Binder edits against the Mycetohabitans DUF3597 domain-containing protein

Target, the DUF3597 domain-containing protein from Mycetohabitans: MTIFGDIVSKLLRSARPDACIVSPEPAPDPAAATVSTDAPFPAPTPLSGVDVAAVLDARVRKSGRALDWRRSLTDLLAALDVDDGLAQRSRLAGELGCNGPIDDPATIERLHDKLMHALAANGGKVPPPFH

Starting design, a 94-residue minibinder: SEKEEENRHFLMHIRMNVRAYQRYFRLLLKRRKSKSFKKRAGKLYNSTMQFLMASEAELEEAIKDGDKDHAKEVKKIIKKLKKLLKDIKKAANA

Folding the sequences together gives this model.
């Protein structure tokens, strides 16, 4: 079992399947692909139609706790009931290619950012980068 | 129950997407000589791998909970995902 897989599983358990259905797979149309020459067909994505922010906000409201998942990796994992021990953080860092000492706040901040990017890369609707 | 509803959500997401991925793969195979084939097959492989990882995590949780019926359905999905990964890899390397 992977920690990122656990995160995705818990998001899918929380997201209503109707949201997935609004993204009809455009069947690759050979004529459209030929006309759109340089644009790749969009590949199907695991979190397509999943509003990650809405799921996490709803879980935070249900928990009754002030979890700031947008800025805190700890709070994000807590909102999903994902185990957040140092071993789990180290495994997640390895899964996402996040280097650095896991007890360093800068490493944890990068890990949170990499997690948000990974969710977006898998088709999840996440908030834009905070700048 | 809320747990049973969440089980249904997971299974519906995965079953729908496995069918969609299998359909997309068949369409890609019709275009296997296109310039974009290996790139698209690679993306499909990665997406399928993510569903496999999520399904394996779901299976472990179902086993911990003693939910034998849900575990059985998740195992069927894992078998389909592993077969699809094998088929994509074979086609991409052919």
């Amino acid at each position: 079992m992977t920690i990122f897989g656990d995160i995705v599983s818990k998001l899918l358990r929380s997201a209503r399947p109707d949201a997935c259905i609004v993204s009809p797979e455009p069947a690759p149309d050979p004529a459209a692909a030929t006309v759109s020459t340089d644009a790749p067909f969009p590949a199907p994505t695991p979190l397509s139609g999943v509003d990650v922010a809405a799921v996490l906000d709803a879980r935070v409201r249900k928990s009754g706790r002030a979890l700031d998942w947008r800025r805190s990796l700890t709070d994000l994992l807590a909102a999903l009931d994902v185990d957040d021990g140092l071993a789990q953080r180290s495994r997640l860092a390895g899964e996402l290619g996040c280097n650095g000492p896991i007890d360093d706040p800068a490493t944890i901040e990068r890990l949170h950012d990499k997690l948000m990017h990974a969710l977006a890369a898998n088709g999840g609707k996440v908030p834009p980068p905070f700048h | 129950s809320e747990k049973e509803e969440e089980n249904r959500h997971f299974l519906m997401h995965i079953r729908m997407n496995v069918r969609a991925y299998q359909r997309y793969f068949r369409l890609l195979l019709k275009r296997r000589k296109s310039k974009s084939f290996k790139k698209r097959a690679g993306k499909l492989y990665n997406s399928t791998m993510q569903f496999l990882m999520a399904s394996e995590a779901e299976l472990e949780e179902a086993i911990k909970d003693g939910d034998k019926d849900h575990a059985k359905e998740v195992k069927k999905i894992i078998k389909k995902l592993k077969k699809l990964l094998k088929d994509i890899k074979k086609a991409a390397n052919a």

The site combines the target's N-terminal helix, the segment just after it, and a proline-rich loop around Pro40 to Pro46. The binder's first helix lies across target Leu12 to Pro17, while its second runs from that loop to the target's N-terminus. Target Arg13 sits among binder Glu6, Asn7, His9, Phe10 and Glu58. All structures and binding effects described here are computed, not measured. Each round edits the running best, initially the starting design, and is compared with it.

Round 1. S47M ranks worse and is dropped. Binder Ser47, on the second helix, hydrogen-bonds to the backbone of target Pro44 and rests against Pro46. Methionine lies against target Thr45 and Pro46 but has no hydroxyl to supply that bond. Contacts also shift elsewhere, with binder Ile14 replacing Phe51 against target Leu12. The likely cost is a backbone hydrogen bond that nonpolar contact does not repay.

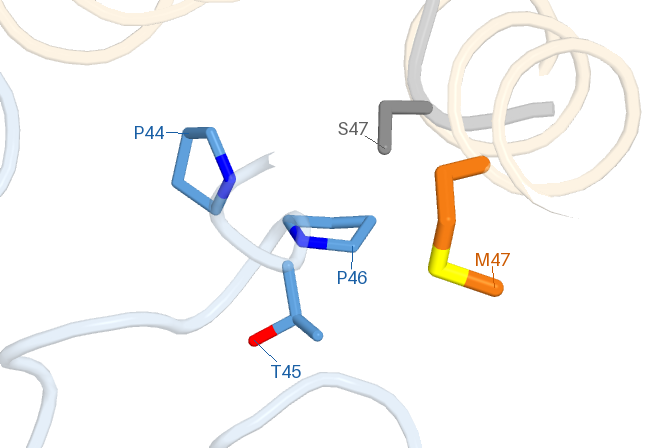
S47M beside target Pro44, Thr45 and Pro46, with the old side chain gray, the new one orange and target residues blue. Dashes in these pictures mark polar contacts in a single prediction; the text follows the consensus of the predictions, so the two can differ.

Round 2. Y21S gives a predicted gain and enters the running best. Binder Tyr21, on the first helix, leans on target Pro44, which serine only grazes. Binder Ala20 now meets that proline, and binder Phe51 gains target Pro44 and Thr45 while leaving Leu12. Removing the bulky ring may let the target loop settle against neighbouring side chains.

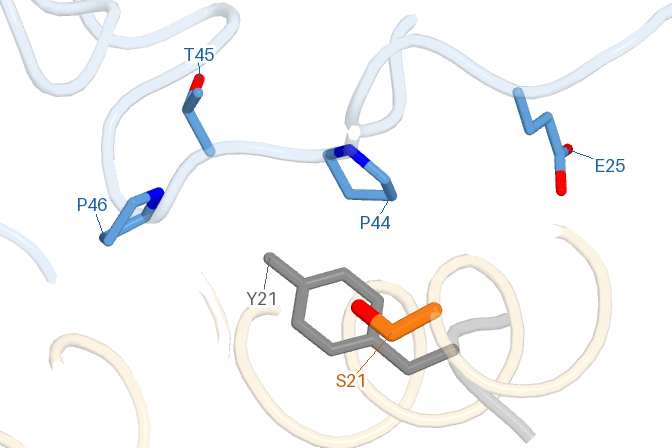
Y21S with target Glu25, Pro44, Thr45 and Pro46.

Round 3. A20K leaves predicted binding about the same and is not kept. Both alanine and lysine touch target Pro44, while binder Arg31 and Arg40 lose contacts with target Thr37 and Asp38, respectively. The hydrocarbon stem of lysine can probably stand in for the alanine methyl, with no evident benefit from the charge.

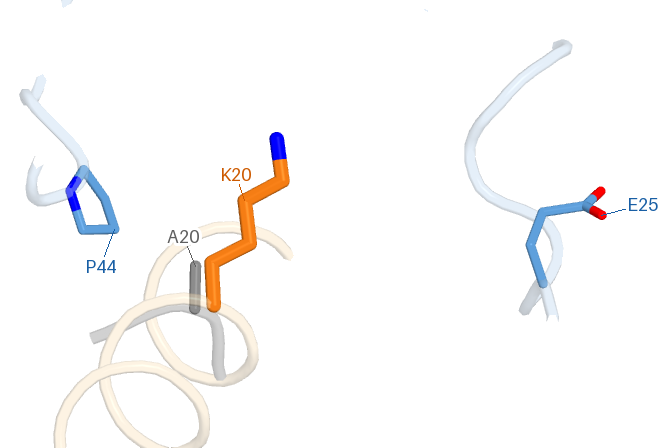
A20K near target Glu25 and Pro44.

Round 4. E2L is predicted to be harmless, and the running best stands. Binder Glu2 forms a salt bridge with target Lys62, whereas leucine finds no lasting partner. An ion pair at the end of a helix is often well exposed to water, which may explain why this one is dispensable.

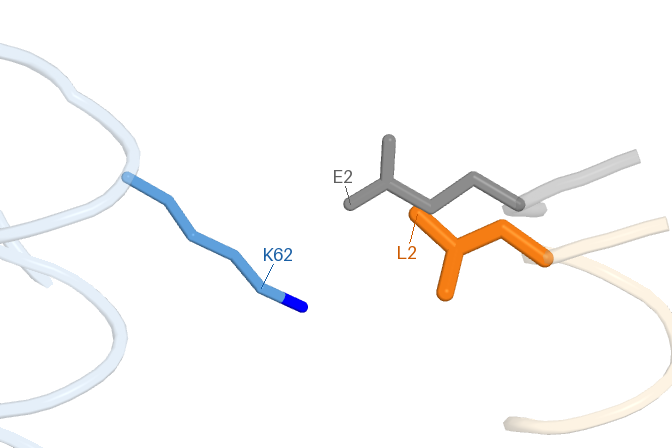
E2L and target Lys62.

Round 5. With H13M, predicted binding is far weaker, so histidine stays. Binder His13 sits against target Leu12 and Pro17 and hydrogen-bonds to the backbone of Ala15. Methionine exchanges all of this for contact with target Cys20, and binder His9 also loses its bond to the target Arg13 backbone. This suggests that a polar side chain at position 13 holds this stretch of target backbone against the first helix.

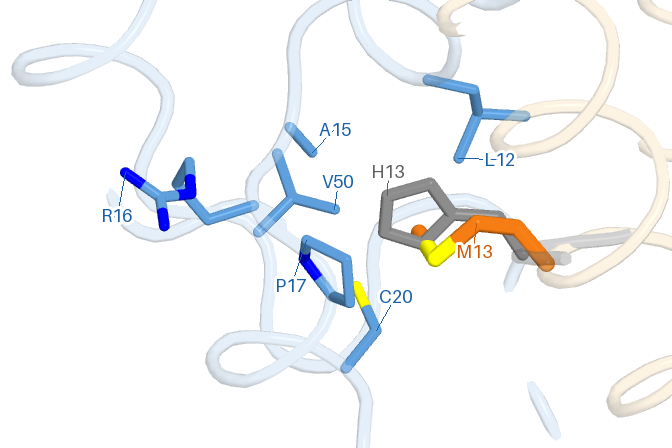
H13M among target Leu12, Ala15, Pro17 and Cys20.

Round 6. S36K ranks about level and is set aside. Binder Ser36 hydrogen-bonds to target Asp38, but lysine only brushes that residue, and binder Arg31 shifts its packing from target Thr37 to Asp38. Placing opposite charges near each other does not produce a salt bridge here.

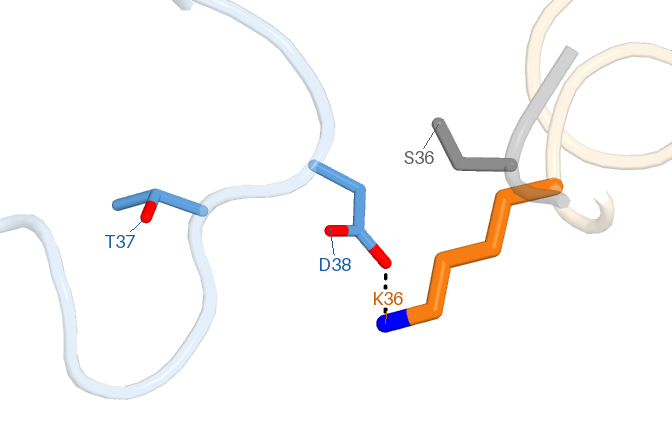
S36K beside target Thr37 and Asp38.

Round 7. Q50V/F51N makes predicted affinity higher, and both edits join Y21S in the running best. Binder Gln50 contacts target Phe4 and Pro46; valine keeps both and adds Val8 and Asn122. Binder Phe51 spans target Pro44 to Pro46, whereas asparagine touches only Pro46. Nearby, binder Asn17 gains a hydrogen bond to the target Pro46 backbone, and binder Leu44 reaches target Pro44. Valine plausibly suits the largely nonpolar patch, while the smaller residue at 51 may make room for the loop. Neither edit is tried alone, so the credit belongs to the pair.

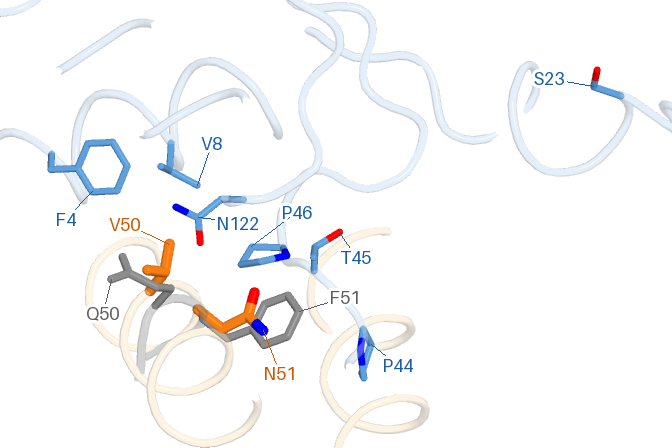
Q50V/F51N with target Phe4, Val8, Pro44, Thr45, Pro46 and Asn122.

Round 8. L28Y brings no clear predicted change and is left out. Neither leucine nor tyrosine at this first-helix position makes a persistent contact with the target, so the added ring and hydroxyl appear to have nothing to engage.

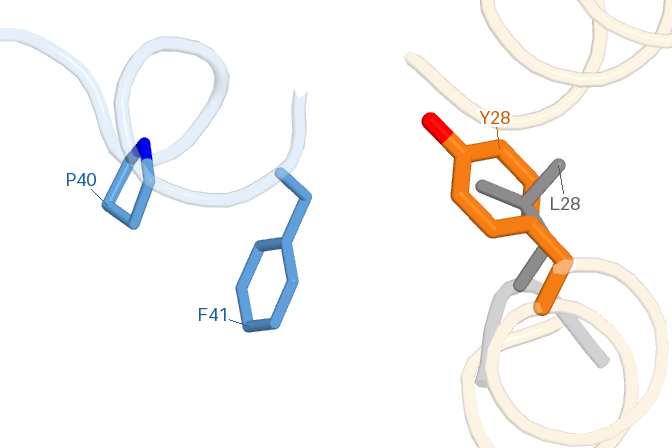
L28Y with target Pro40 and Phe41.

Round 9. M12H ranks alongside the running best without replacing it. Histidine lies against target Pro17 as binder Met12 does, and neighbouring His13 adds contact with target Ala15. The proline seems to accept a ring as readily as a flexible chain.

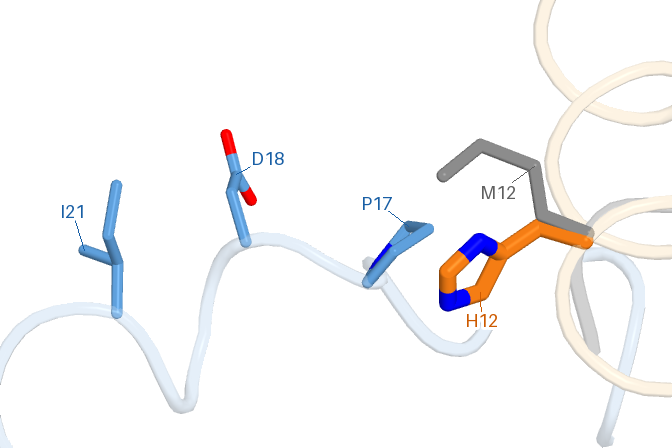
M12H near target Pro17, Asp18 and Ile21.

Round 10. After M12Q/S47N, predicted affinity is much the same, and neither edit is kept. Glutamine preserves the contact of binder Met12 with target Pro17. Asparagine retains the bond that binder Ser47 makes to the target Pro44 backbone and also touches Pro46. Set beside S47M, this supports the idea that position 47 needs a hydrogen-bonding group and has room for a somewhat larger one.

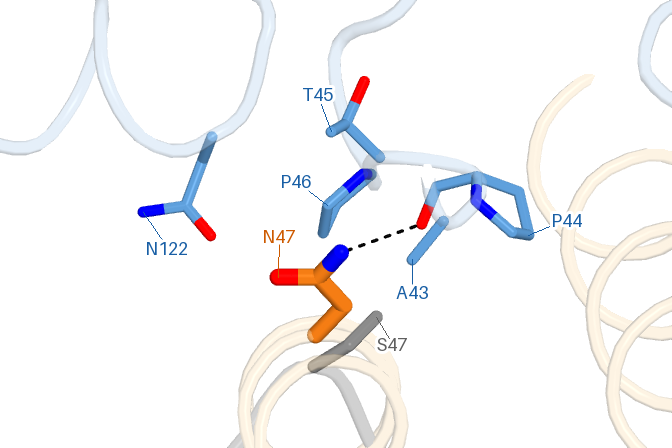
S47N beside target Ala43, Pro44, Thr45 and Pro46.

Round 11. K3E is predicted to be neutral and is not carried forward. Lysine and glutamate both only skim target Arg13. Reversing the charge might be expected to attract the arginine, but binder position 3 is probably too peripheral for that to matter.

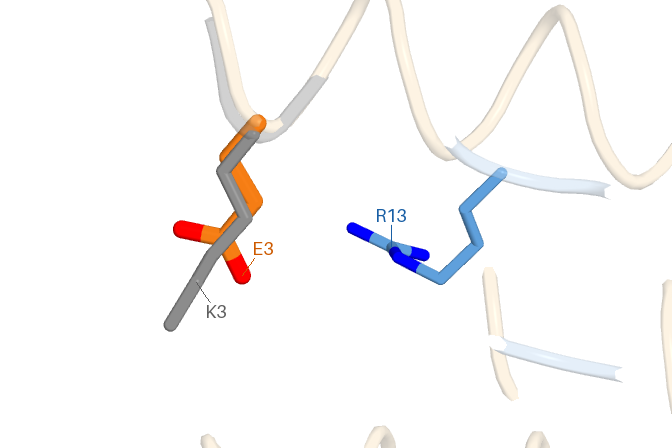
K3E and target Arg13.

Round 12. H13N ranks about the same, so the running best keeps His13. Asparagine gives up the histidine's contact with target Pro17, but stays against Leu12 and hydrogen-bonds to the backbones of both Leu12 and Ala15. Its amide can donate hydrogen bonds much as a histidine ring does. The contrast with H13M points to backbone bonding as the important feature, with the ring itself optional.

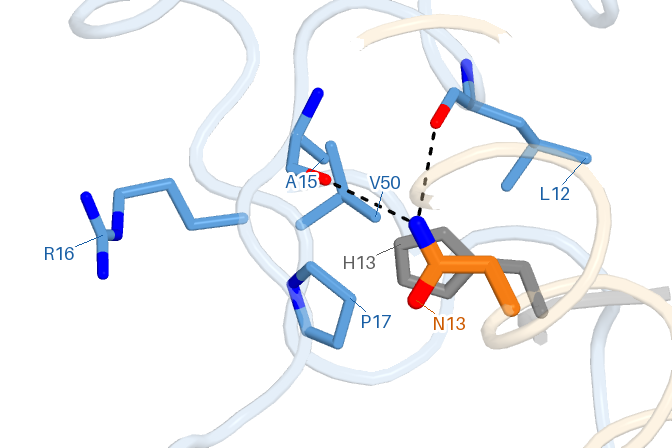
H13N among target Leu12, Ala15, Arg16 and Pro17.

Round 13. H9N has little effect on predicted binding and is not adopted. Like binder His9, asparagine bonds to the backbone of target Arg13 and touches Arg13 and Pro17. Contact with target Arg16 disappears, while binder Arg40 gains a bond to the target Ala39 backbone. An amide again appears able to do a histidine's job.

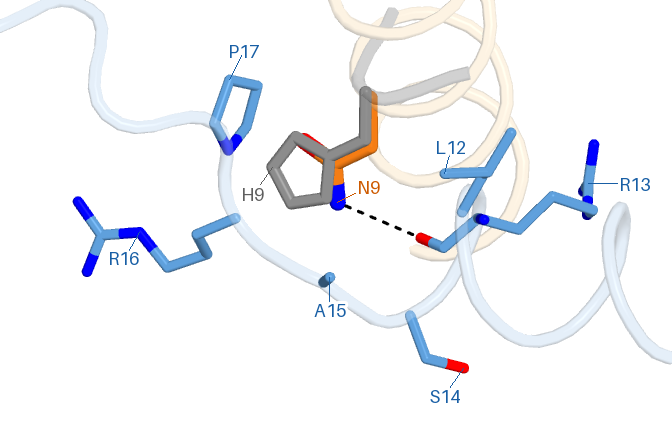
H9N with target Arg13, Arg16 and Pro17.

Round 14. H9R/E60K yields neither a predicted gain nor a loss, and the running best is unchanged. Arginine stays against target Arg13 and Pro17, but bonds to the backbones of Ser14 and Ala15 where binder His9 bonds to that of Arg13. Lysine touches target Met1 just as binder Glu60 does. This target segment seems to offer alternative backbone partners to a longer donor.

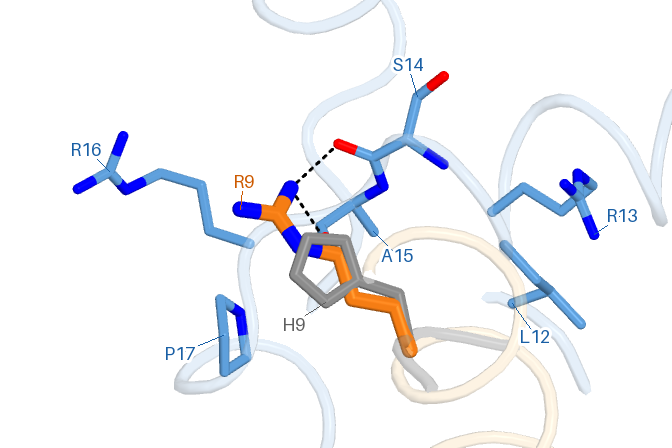
H9R with target Arg13, Ser14, Ala15 and Pro17.

Round 15. E56R is predicted to be harmless but is not retained. Binder Glu56 has only a glancing contact with target Met1, and arginine makes no consistent contact. The position probably lies too far outside the interface for its charge to count.

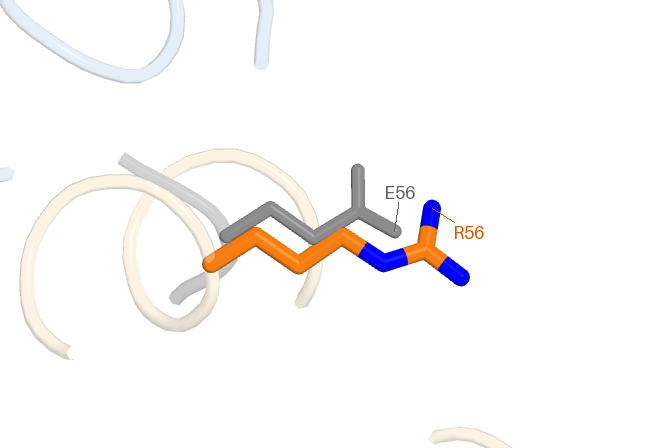
E56R, with no target residue near enough to be drawn.

Round 16. M12I/E60A leaves the ranking essentially unchanged, and both edits are set aside. Isoleucine takes over the contact of binder Met12 with target Pro17, while shortening binder Glu60 to alanine nearly removes its contact with target Met1. Binder Arg40 also gains a bond to the target Phe41 backbone. Unless these effects cancel, neither edited position is demanding.

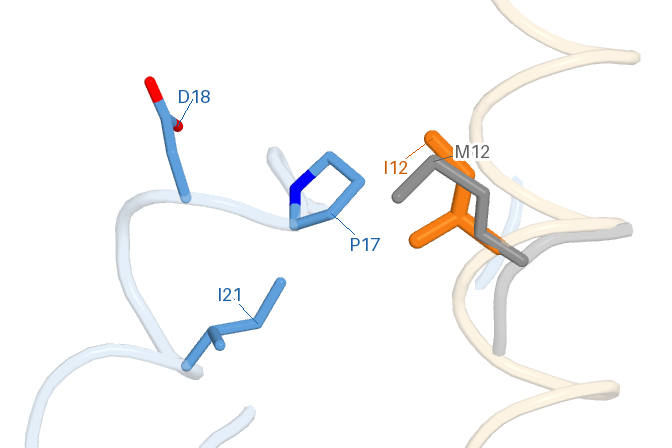
M12I near target Pro17, Asp18 and Ile21.

Round 17. With K43E/E58R, predicted affinity holds about steady, and the pair is not kept. Binder Glu58 hydrogen-bonds to target Ser9 and forms a salt bridge with Arg13; arginine loses both interactions and puts a positive charge against Arg13. Binder Lys43 scarcely reaches target Ala43, whereas glutamate bonds to its backbone, and binder Arg31 gains contacts along target Thr37 to Ala39. Those gains might offset the repulsion, but the contacts alone do not explain the even result.

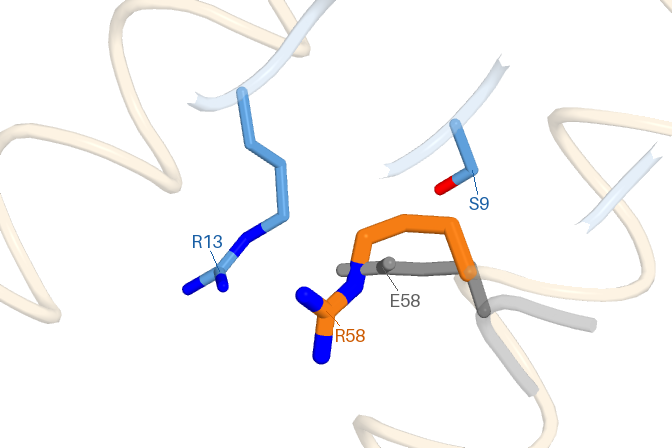
E58R beside target Ser9 and Arg13.

Round 18. R40N/M53E ranks level with the running best, which stays in place. Asparagine gives up most of the contact between binder Arg40 and target Pro40. Binder Met53 touches target Thr2 and Phe4, glutamate keeps only Thr2, and binder Glu60 leaves target Met1. These contacts at the two ends of the interface appear to contribute little.

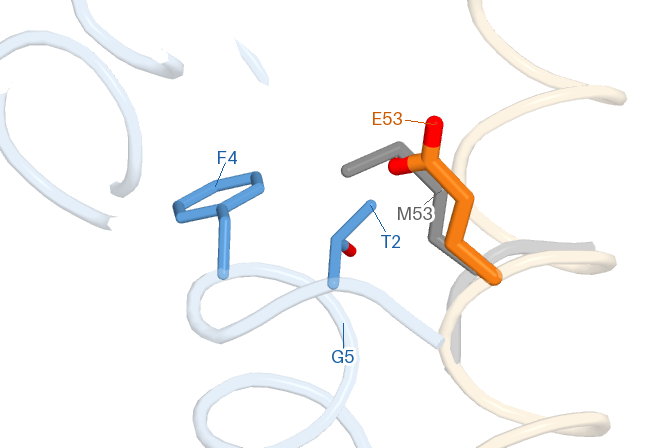
M53E with target Thr2, Phe4 and Gly5.

Round 19. H13I/N51Y is a predicted loss and is rejected. Isoleucine abandons the contacts of binder His13 with target Leu12, Ala15 and Pro17, touching Cys20 instead. Binder His9 switches backbone partners, and binder Met12 leaves target Pro17. Tyrosine keeps the contact of binder Asn51 with target Pro46 and adds a bond to the Thr45 backbone. The resemblance to H13M makes position 13 the likelier cause, though returning a large ring to position 51 may also cost something, and the pair cannot be separated.

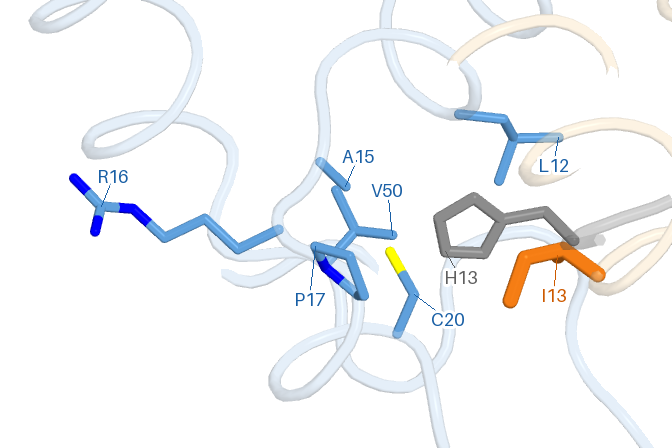
H13I among target Leu12, Ala15, Pro17 and Cys20.

The best design overall is that of round 7, carrying Y21S/Q50V/F51N. It ranks far better than the starting design, and its interface is predicted with confidence.

Final sequence: SEKEEENRHFLMHIRMNVRASQRYFRLLLKRRKSKSFKKRAGKLYNSTMVNLMASEAELEEAIKDGDKDHAKEVKKIIKKLKKLLKDIKKAANA

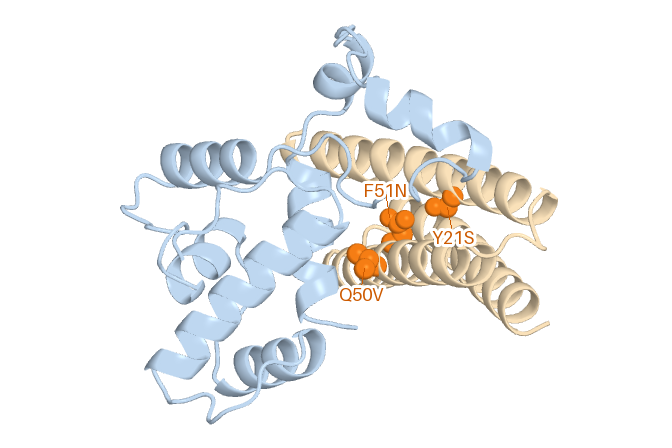
The whole final complex, with the target pale blue, the binder pale orange and side chains that differ from the start as orange spheres.

The predictions favor a binder that hydrogen-bonds to the target's backbone in two regions. Along target Leu12 to Ala15, binder position 13 calls for a compact donor such as histidine or asparagine, while position 9 accepts histidine, asparagine or arginine. At the proline-rich loop, serine or asparagine at binder position 47 bonds to target Pro44, and binder Asn17 bonds to target Pro46.

Around that loop, the predictions favor modest side chains: serine at binder position 21, and nonpolar valine at 50 together with asparagine at 51. Binder Glu6, Asn7 and Phe10 around target Arg13, binder Tyr24 along the loop and binder Ala54 against the target's N-terminal helix also form part of the modelled interface, though no round tests them.

The changes to avoid, on these predictions, are hydrophobic replacements at binder positions 13 and 47 and a bulky ring at 21. Binder position 12 accepts varied side chains against target Pro17, and the charge changes tried around the rim bring no predicted gain.